Substitutions in a minibinder directed at a DUF2147 domain-containing protein

The target was a DUF2147 domain-containing protein from Hyphomicrobiales.

Target sequence: MFAVAITSFATLAASQFEGAWKVQDTSGKPFQITLSADGSAKADRAGEGMTGTWKEEAGAAVIKWDTGWTTKITKEGDKYNKTAYDKGKPLDGPPSNSSEAEKVG

Starting minibinder sequence: MWRLVRNLSPGPLEEARRIAEFAVRLVEAEIRKRGRPEPVMDASDEFGLHVRARLFRRSGRPALELDIRKGRRRYRLLAQREPN

Backbone model:
């Protein structure tokens, strides 16, 4: 008899973007972004933080911060880039700031 | 290097110094983006810091009057360029 009447759910495979990332702010100072499997996002800059939500769209991580800003992490060749957009900026236009993104965990 | 000279806002001095440091860095980044300083500059970052800076000279050195907003908090600070 098969006893496997499991209703629980297989967690989908983790996104390539899930984890911890080192990026730079508008002034070029580093800070960390953490993208969690439950769709939550956090950032910490020397004790100053923000939270948001994220999802993978069209091969990029799109992060909506509680400040109204949006951050994208995209793979570009063998490396990743971070772009950030002030409220109301089109995401297909020039970003407000950008840096390399390095996955650190 | 910029130093906080005056804090015209209620609240602890240590918080004002920390906020001034971030605000000055944002203003310096704006100057680099423009290629030159302007008498009044606005800058912001993804952490919700918004700065309006007025650049002037005080005692012969550059100074910044900073009107800073983060969430419901407001700071009005004066910073001045140190010699060297």
């Amino acid at each position: 008899m098969f006893a496997v009447a499991i209703t629980s759910f297989a967690t989908l495979a983790a996104s390539q973007f899930e984890g911890a990332w080192k990026v730079q702010d508008t002034s070029g100072k580093p800070f960390q972004i953490t993208l969690s499997a439950d769709g939550s996002a956090k950032a910490d800059r020397a004790g100053e933080g923000m939270t948001g939500t994220w999802k993978e769209e069209a091969g990029a991580a799109v992060i909506k911060w509680d400040t109204g800003w949006t951050t994208k992490i995209t793979k570009e060749g063998d490396k990743y880039n971070k772009t950030a957009y002030d409220k109301g900026k089109p995401l297909d236009g020039p970003p407000s700031n950008s840096s390399e993104a390095e996955k650190v965990g | 290097m910029w130093r906080l000279v005056r804090n015209l806002s209620p609240g602890p001095l240590e918080e004002a110094r920390r906020i001034a440091e971030f605000a000055v860095r944002l203003v310096e980044a704006e100057i680099r983006k423009r290629g030159r300083p302007e008498p009044v500059m606005d800058a912001s970052d993804e952490f919700g810091l918004h700065v309006r800076a007025r650049l002037f000279r005080r005692s012969g050195r550059p100074a910044l009057e900073l009107d800073i907003r983060k969430g419901r908090r407001r700071y009005r600070l004066l910073a001045q360029r140190e010699p060297n």

All structures and outcomes described here were predicted by computation, and none was measured experimentally.

The first candidate, L26F/S44K/D45N/F47M, showed a large decrease in predicted affinity. In the parent, binder Asp45 formed a salt bridge with target Arg45, while binder Phe47 lay against target Phe31, Ala43, Arg45, Glu48, Gly49 and Met50. The candidate could not be placed reliably on the target, possibly because it lacked both that charge and that aromatic ring.

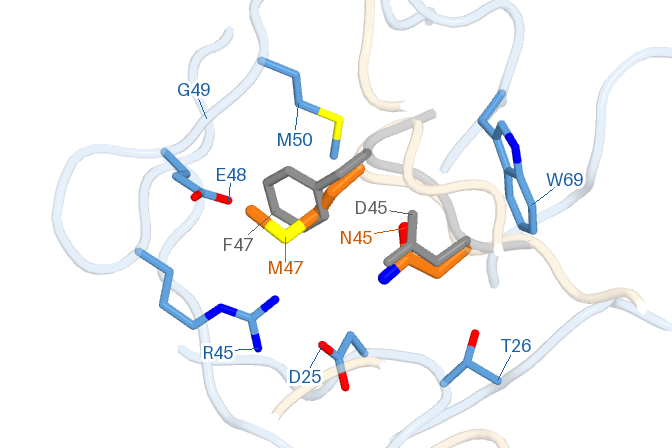
F47M and D45N near target Arg45, Met50 and Trp69, with old side chains in gray, new ones in orange and target residues in blue. Here and below, any dashes link polar atoms that lie close in one sampled model; the text goes by what most predictions agree on, which may be fewer bonds.

A29I/D45E/E46P was predicted to weaken binding greatly, and it yielded no dependable complex. Binder Glu46 had formed a salt bridge with target Lys82 and hydrogen bonds with target Thr26 and Asn97, while resting against Phe31, Met50 and Trp69. Proline offers no carboxylate for those bonds and also constrains the backbone.

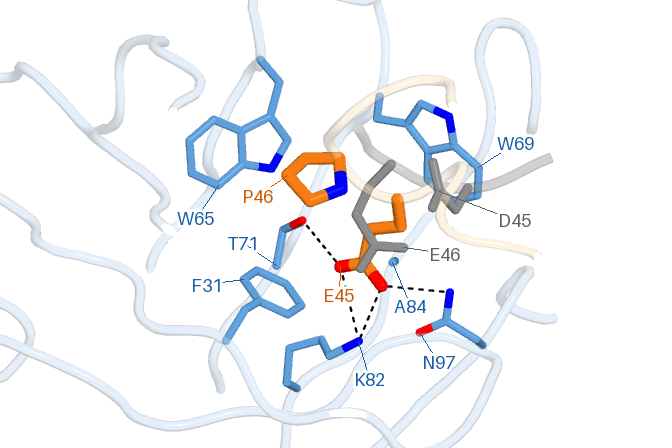
E46P and D45E near target Trp69, Lys82 and Asn97.

With R32Y/S44K/D45V/E46D, predicted binding was much weaker, and the binding mode was uncertain. Valine could not pair with target Arg45, and aspartate shortened the reach of binder position 46, although neither effect was isolated.

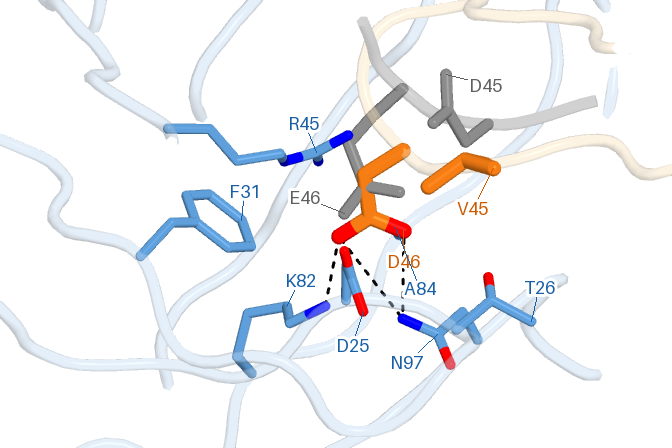
E46D and D45V near target Arg45, Lys82 and Asn97.

For R25K/D45M/F47D, predicted affinity decreased sharply, without a credible bound arrangement. The substitutions removed the charge facing target Arg45 and introduced one where the binder's ring had met target Phe31 and Met50, probably a poor setting for a carboxylate.

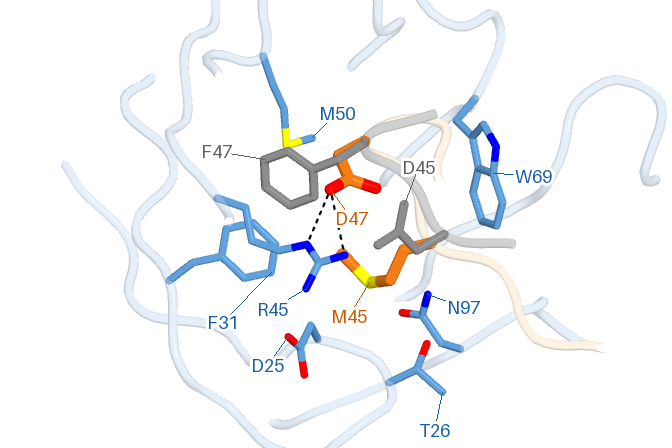
F47D and D45M near target Phe31, Arg45 and Met50.

R25S/S44R/Y75F was predicted to strengthen binding and became the parent. Binder Arg25 had sat close to the like-charged target Lys29, whereas Ser25 lay against that lysine and made a backbone hydrogen bond to target Ser27. On the binder's second strand, Arg44 replaced serine's hydrogen bond to target Asp86 with a salt bridge. Position 75 made no persistent contact. Better charge matching plausibly explained the gain, though the individual contributions were unresolved.

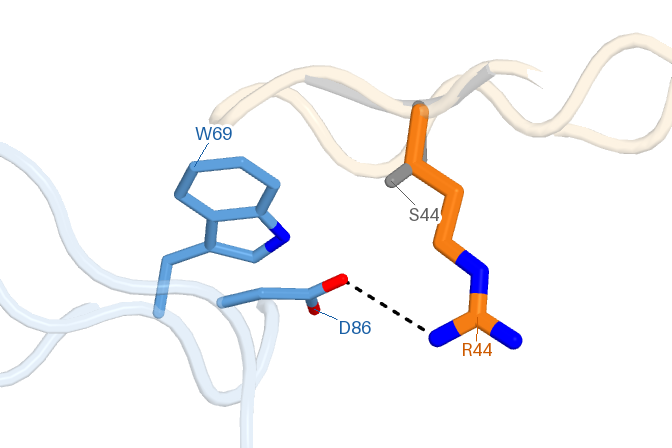
S44R near target Trp69 and Asp86.

L26T/A29E/R44A/G48E produced a large decrease in predicted affinity. The binder shifted on the target, Ala44 could not maintain the salt bridge to target Asp86, and binder Asp45 lost its backbone hydrogen bond to target Trp69. New contacts, including binder Glu48 against target Thr67, apparently did not compensate.

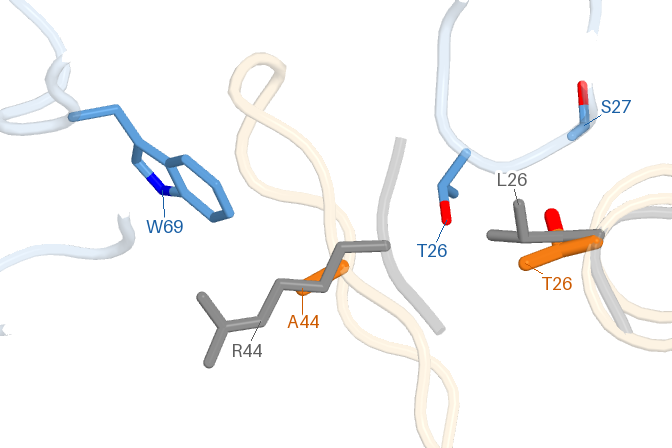
R44A and L26T near target Thr26, Ser27 and Trp69, with the old binder superimposed on the new pose.

Predicted binding was far weaker for R18G/S25G/E46D/F47E, which had no reliable placement. Binder Arg18 had paired with target Glu48, an interaction glycine cannot make. Both loop residues, Glu46 and Phe47, were also replaced, and the two glycines may have destabilized the binder's helix.

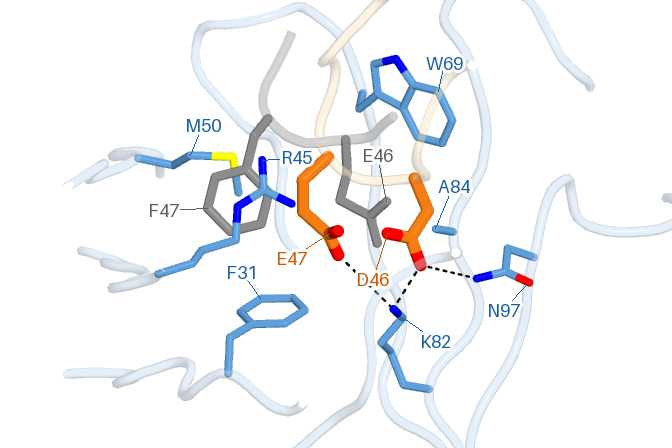
E46D and F47E near target Phe31, Met50 and Lys82.

F22D/A29Y/F47L was predicted to weaken binding substantially. Binder Asp22 formed salt bridges with target Lys29 and Arg45, against which phenylalanine had rested, but binder Asp45 lost its own bridge to Arg45. Leu47 retained only target Phe31 and Met50 as partners. The new ion pairs thus seemed insufficient to offset the losses.

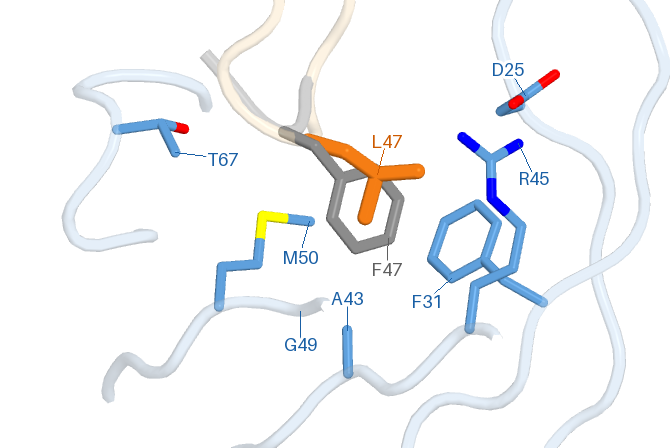
F47L near target Phe31, Ala43, Arg45 and Met50.

Predicted affinity decreased with R18K/F47L/G48D. Despite keeping the positive charge, binder Lys18 did not sustain arginine's salt bridge to target Glu48. Leu47 preserved most of the ring's contacts but not target Ala43. Binder Asp48 met target Thr67, while the backbone hydrogen bond from binder Asp45 to target Trp69 disappeared.

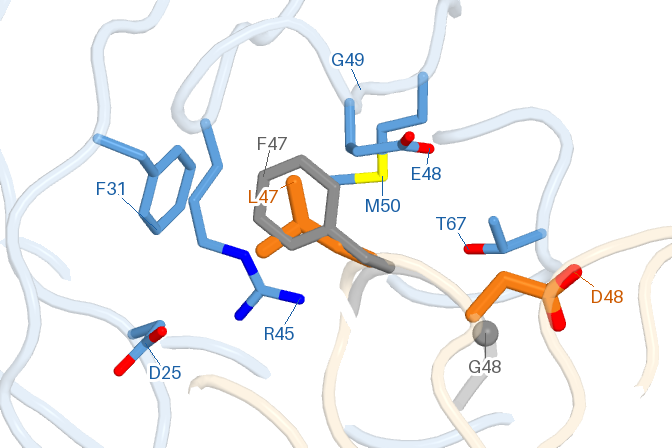
F47L and G48D near target Phe31, Met50 and Thr67.

With E38L/L55V/I68V/K70V, predicted affinity increased, and this candidate became the parent. None of the new side chains touched the target consistently, and binder Lys70 had by then only grazed target Glu48. Elsewhere, binder Ile19 gained contact with target Glu48 and binder Asp45 with target Thr26, while binder Phe22 left target Lys29. The contacts did not clearly explain the gain. Valine suits β-strands, so the substitutions at 55, 68 and 70 may have supported the binder's fold.

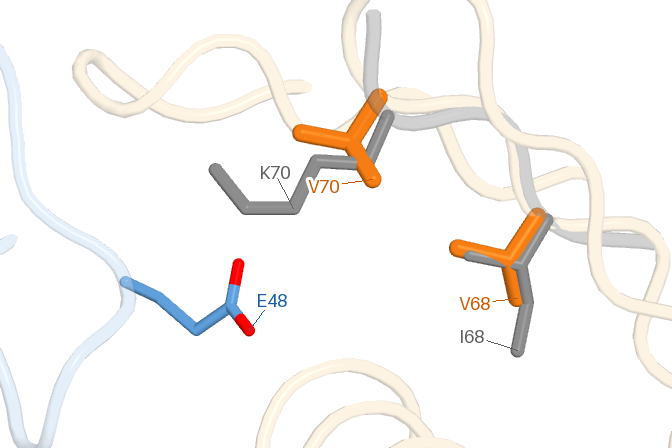
K70V and I68V, shown with target Glu48.

R18Y/D45L/E46I made predicted binding much weaker and left the complex undefined. The replaced residues had formed salt bridges with target Glu48, Arg45 and Lys82, respectively, and none of the uncharged replacements could do so.

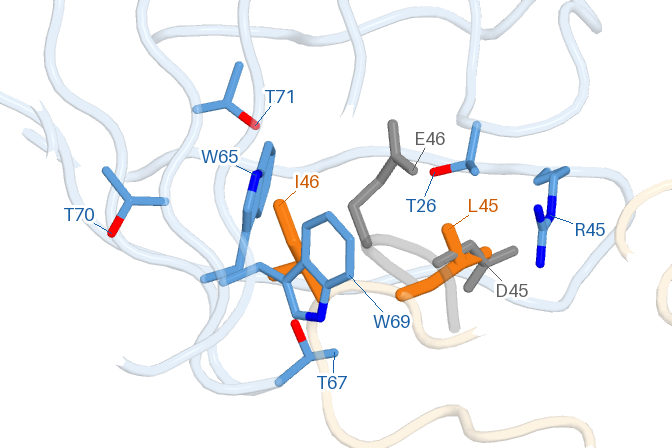
E46I and D45L near target Thr26, Arg45 and Trp69, with the candidate superimposed on the earlier design's pose.

A large decrease in predicted affinity followed R32A/F47L/R73L. Binder Arg32 had only brushed target Ser27, but replacing Arg73, on the fifth strand, removed a salt bridge to target Glu48. Leu47 lost target Ala43 and Gly49. Leucine at this position had now missed Ala43 in every setting, suggesting that it covered less of the patch than phenylalanine did.

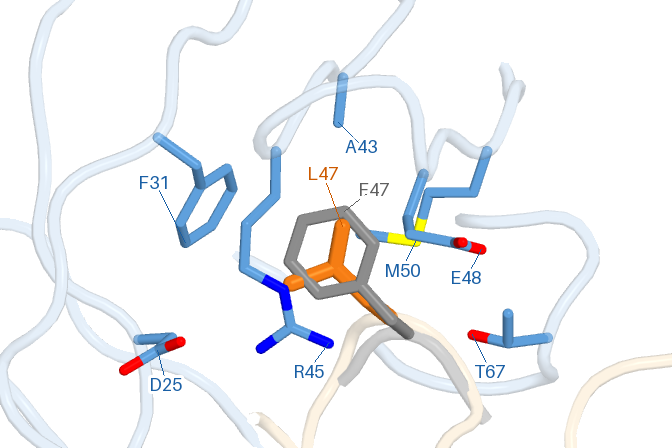
F47L near target Phe31, Ala43 and Met50.

R18E/I19E/E21V/E46D was predicted to weaken binding. The new glutamates on the binder's helix lost contact with target Glu48, consistent with charge repulsion. Binder Asp46 still bonded to target Lys82, Asn97 and the Thr26 backbone, but lost Met50, Thr67, Trp69 and the Thr26 side-chain bond. Aspartate could therefore fill part of glutamate's role, so it alone probably did not account for the earlier uncertain complexes that contained it.

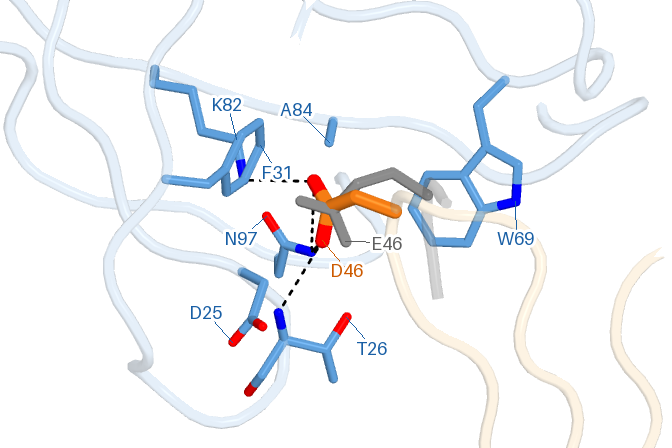
E46D near target Thr26, Trp69, Lys82 and Asn97.

For R18A/R44I/E46T/R73K, predicted binding was far weaker, and no convincing complex emerged. Both binder arginines facing target Glu48 were replaced, as was the one paired with target Asp86. Threonine at binder position 46 lacked the charge, and probably the length, to engage target Lys82.

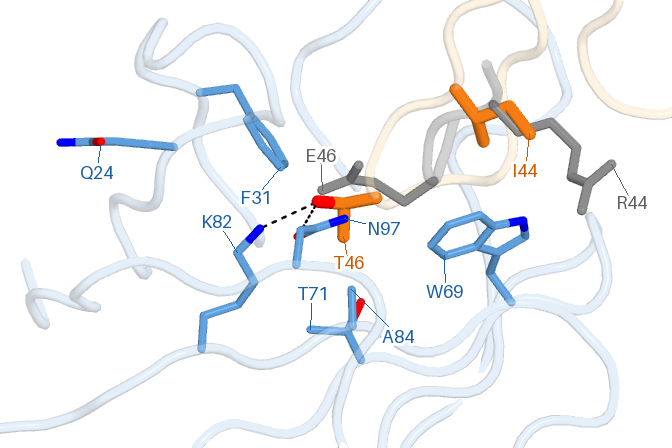
E46T and R44I near target Trp69, Lys82 and Asn97.

Predicted affinity decreased greatly with R18H/R44F/F47Y, whose placement was also unreliable. Binder Tyr47 kept a ring but added a hydroxyl at a largely nonpolar patch. The result could equally have reflected the loss of the arginines paired with target Glu48 and Asp86.

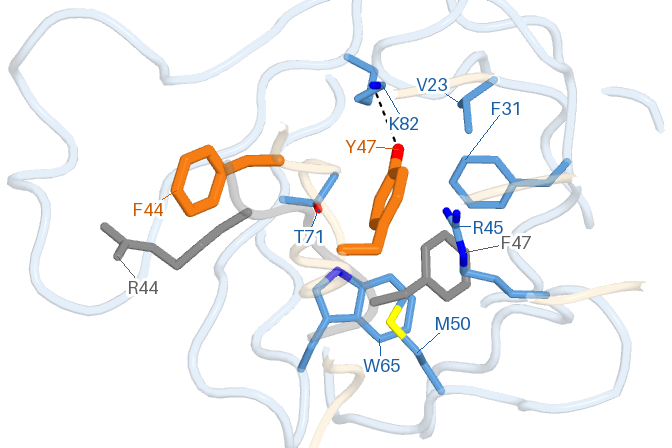
F47Y and R44F near target Phe31, Arg45 and Met50.

F22Y/S25R/R44S was predicted to weaken binding considerably. Binder Arg25 again placed a positive charge beside target Lys29, where serine had formed a hydrogen bond, and Ser44 reduced the salt bridge with target Asp86 to a hydrogen bond. Binder Tyr22 kept target Arg45 but exchanged Glu48 for Lys29, and binder Leu26 and Ala29 lost interactions with target Ser27. These reversions supported the earlier inference about charge matching, although F22Y may also have contributed.

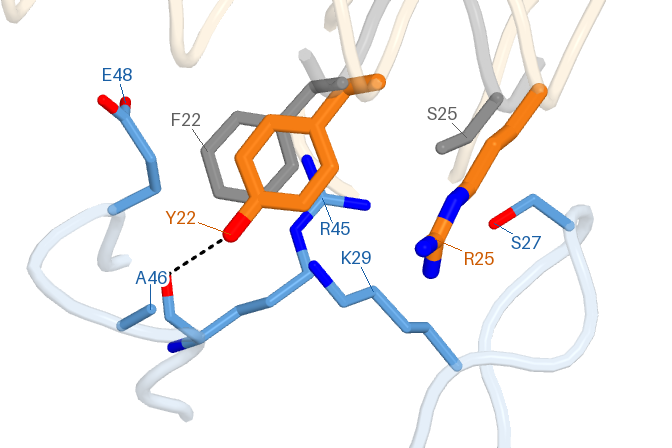
F22Y and S25R near target Ser27, Lys29, Arg45 and Glu48.

The best design overall combined R25S/S44R/Y75F with E38L/L55V/I68V/K70V. Its interface was modelled with confidence, and its predicted binding was much stronger than that of the starting design.

Final sequence: MWRLVRNLSPGPLEEARRIAEFAVSLVEAEIRKRGRPLPVMDARDEFGLHVRARVFRRSGRPALELDVRVGRRRFRLLAQREPN

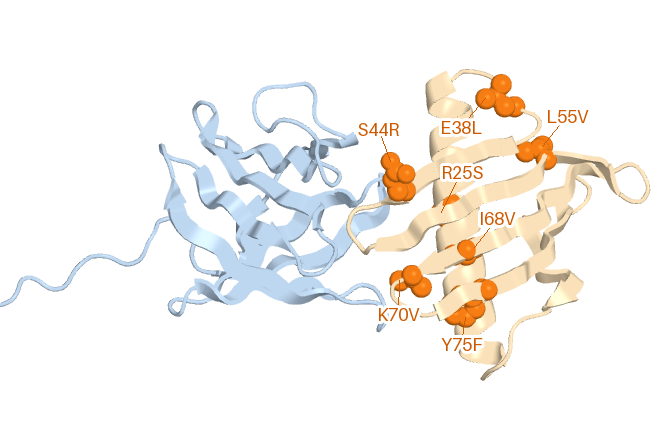
The final complex, with the target in pale blue, the binder in pale orange and side chains that differ from the start as orange spheres.

The predictions favored an interface centered on binder positions 44 to 47: arginine at 44 for target Asp86, aspartate at 45 for target Arg45, glutamate at 46 to reach target Thr26, Lys82 and Asn97, and phenylalanine at 47 to cover target Phe31, Ala43 and Met50. Around this segment, they favored binder Arg18 and Arg73 facing target Glu48, a small polar residue at 25 beside target Lys29, and nonpolar residues at 19, 22, 26 and 29 along the helix. Valines in the binder's strands accompanied stronger predicted binding without touching the target.

The predictions disfavored like charges near target Lys29 or Glu48, removal of the salt-bridging arginines, and even conservative replacements at binder positions 45 to 47. Because every candidate carried several substitutions, these preferences remained inferences from combined changes.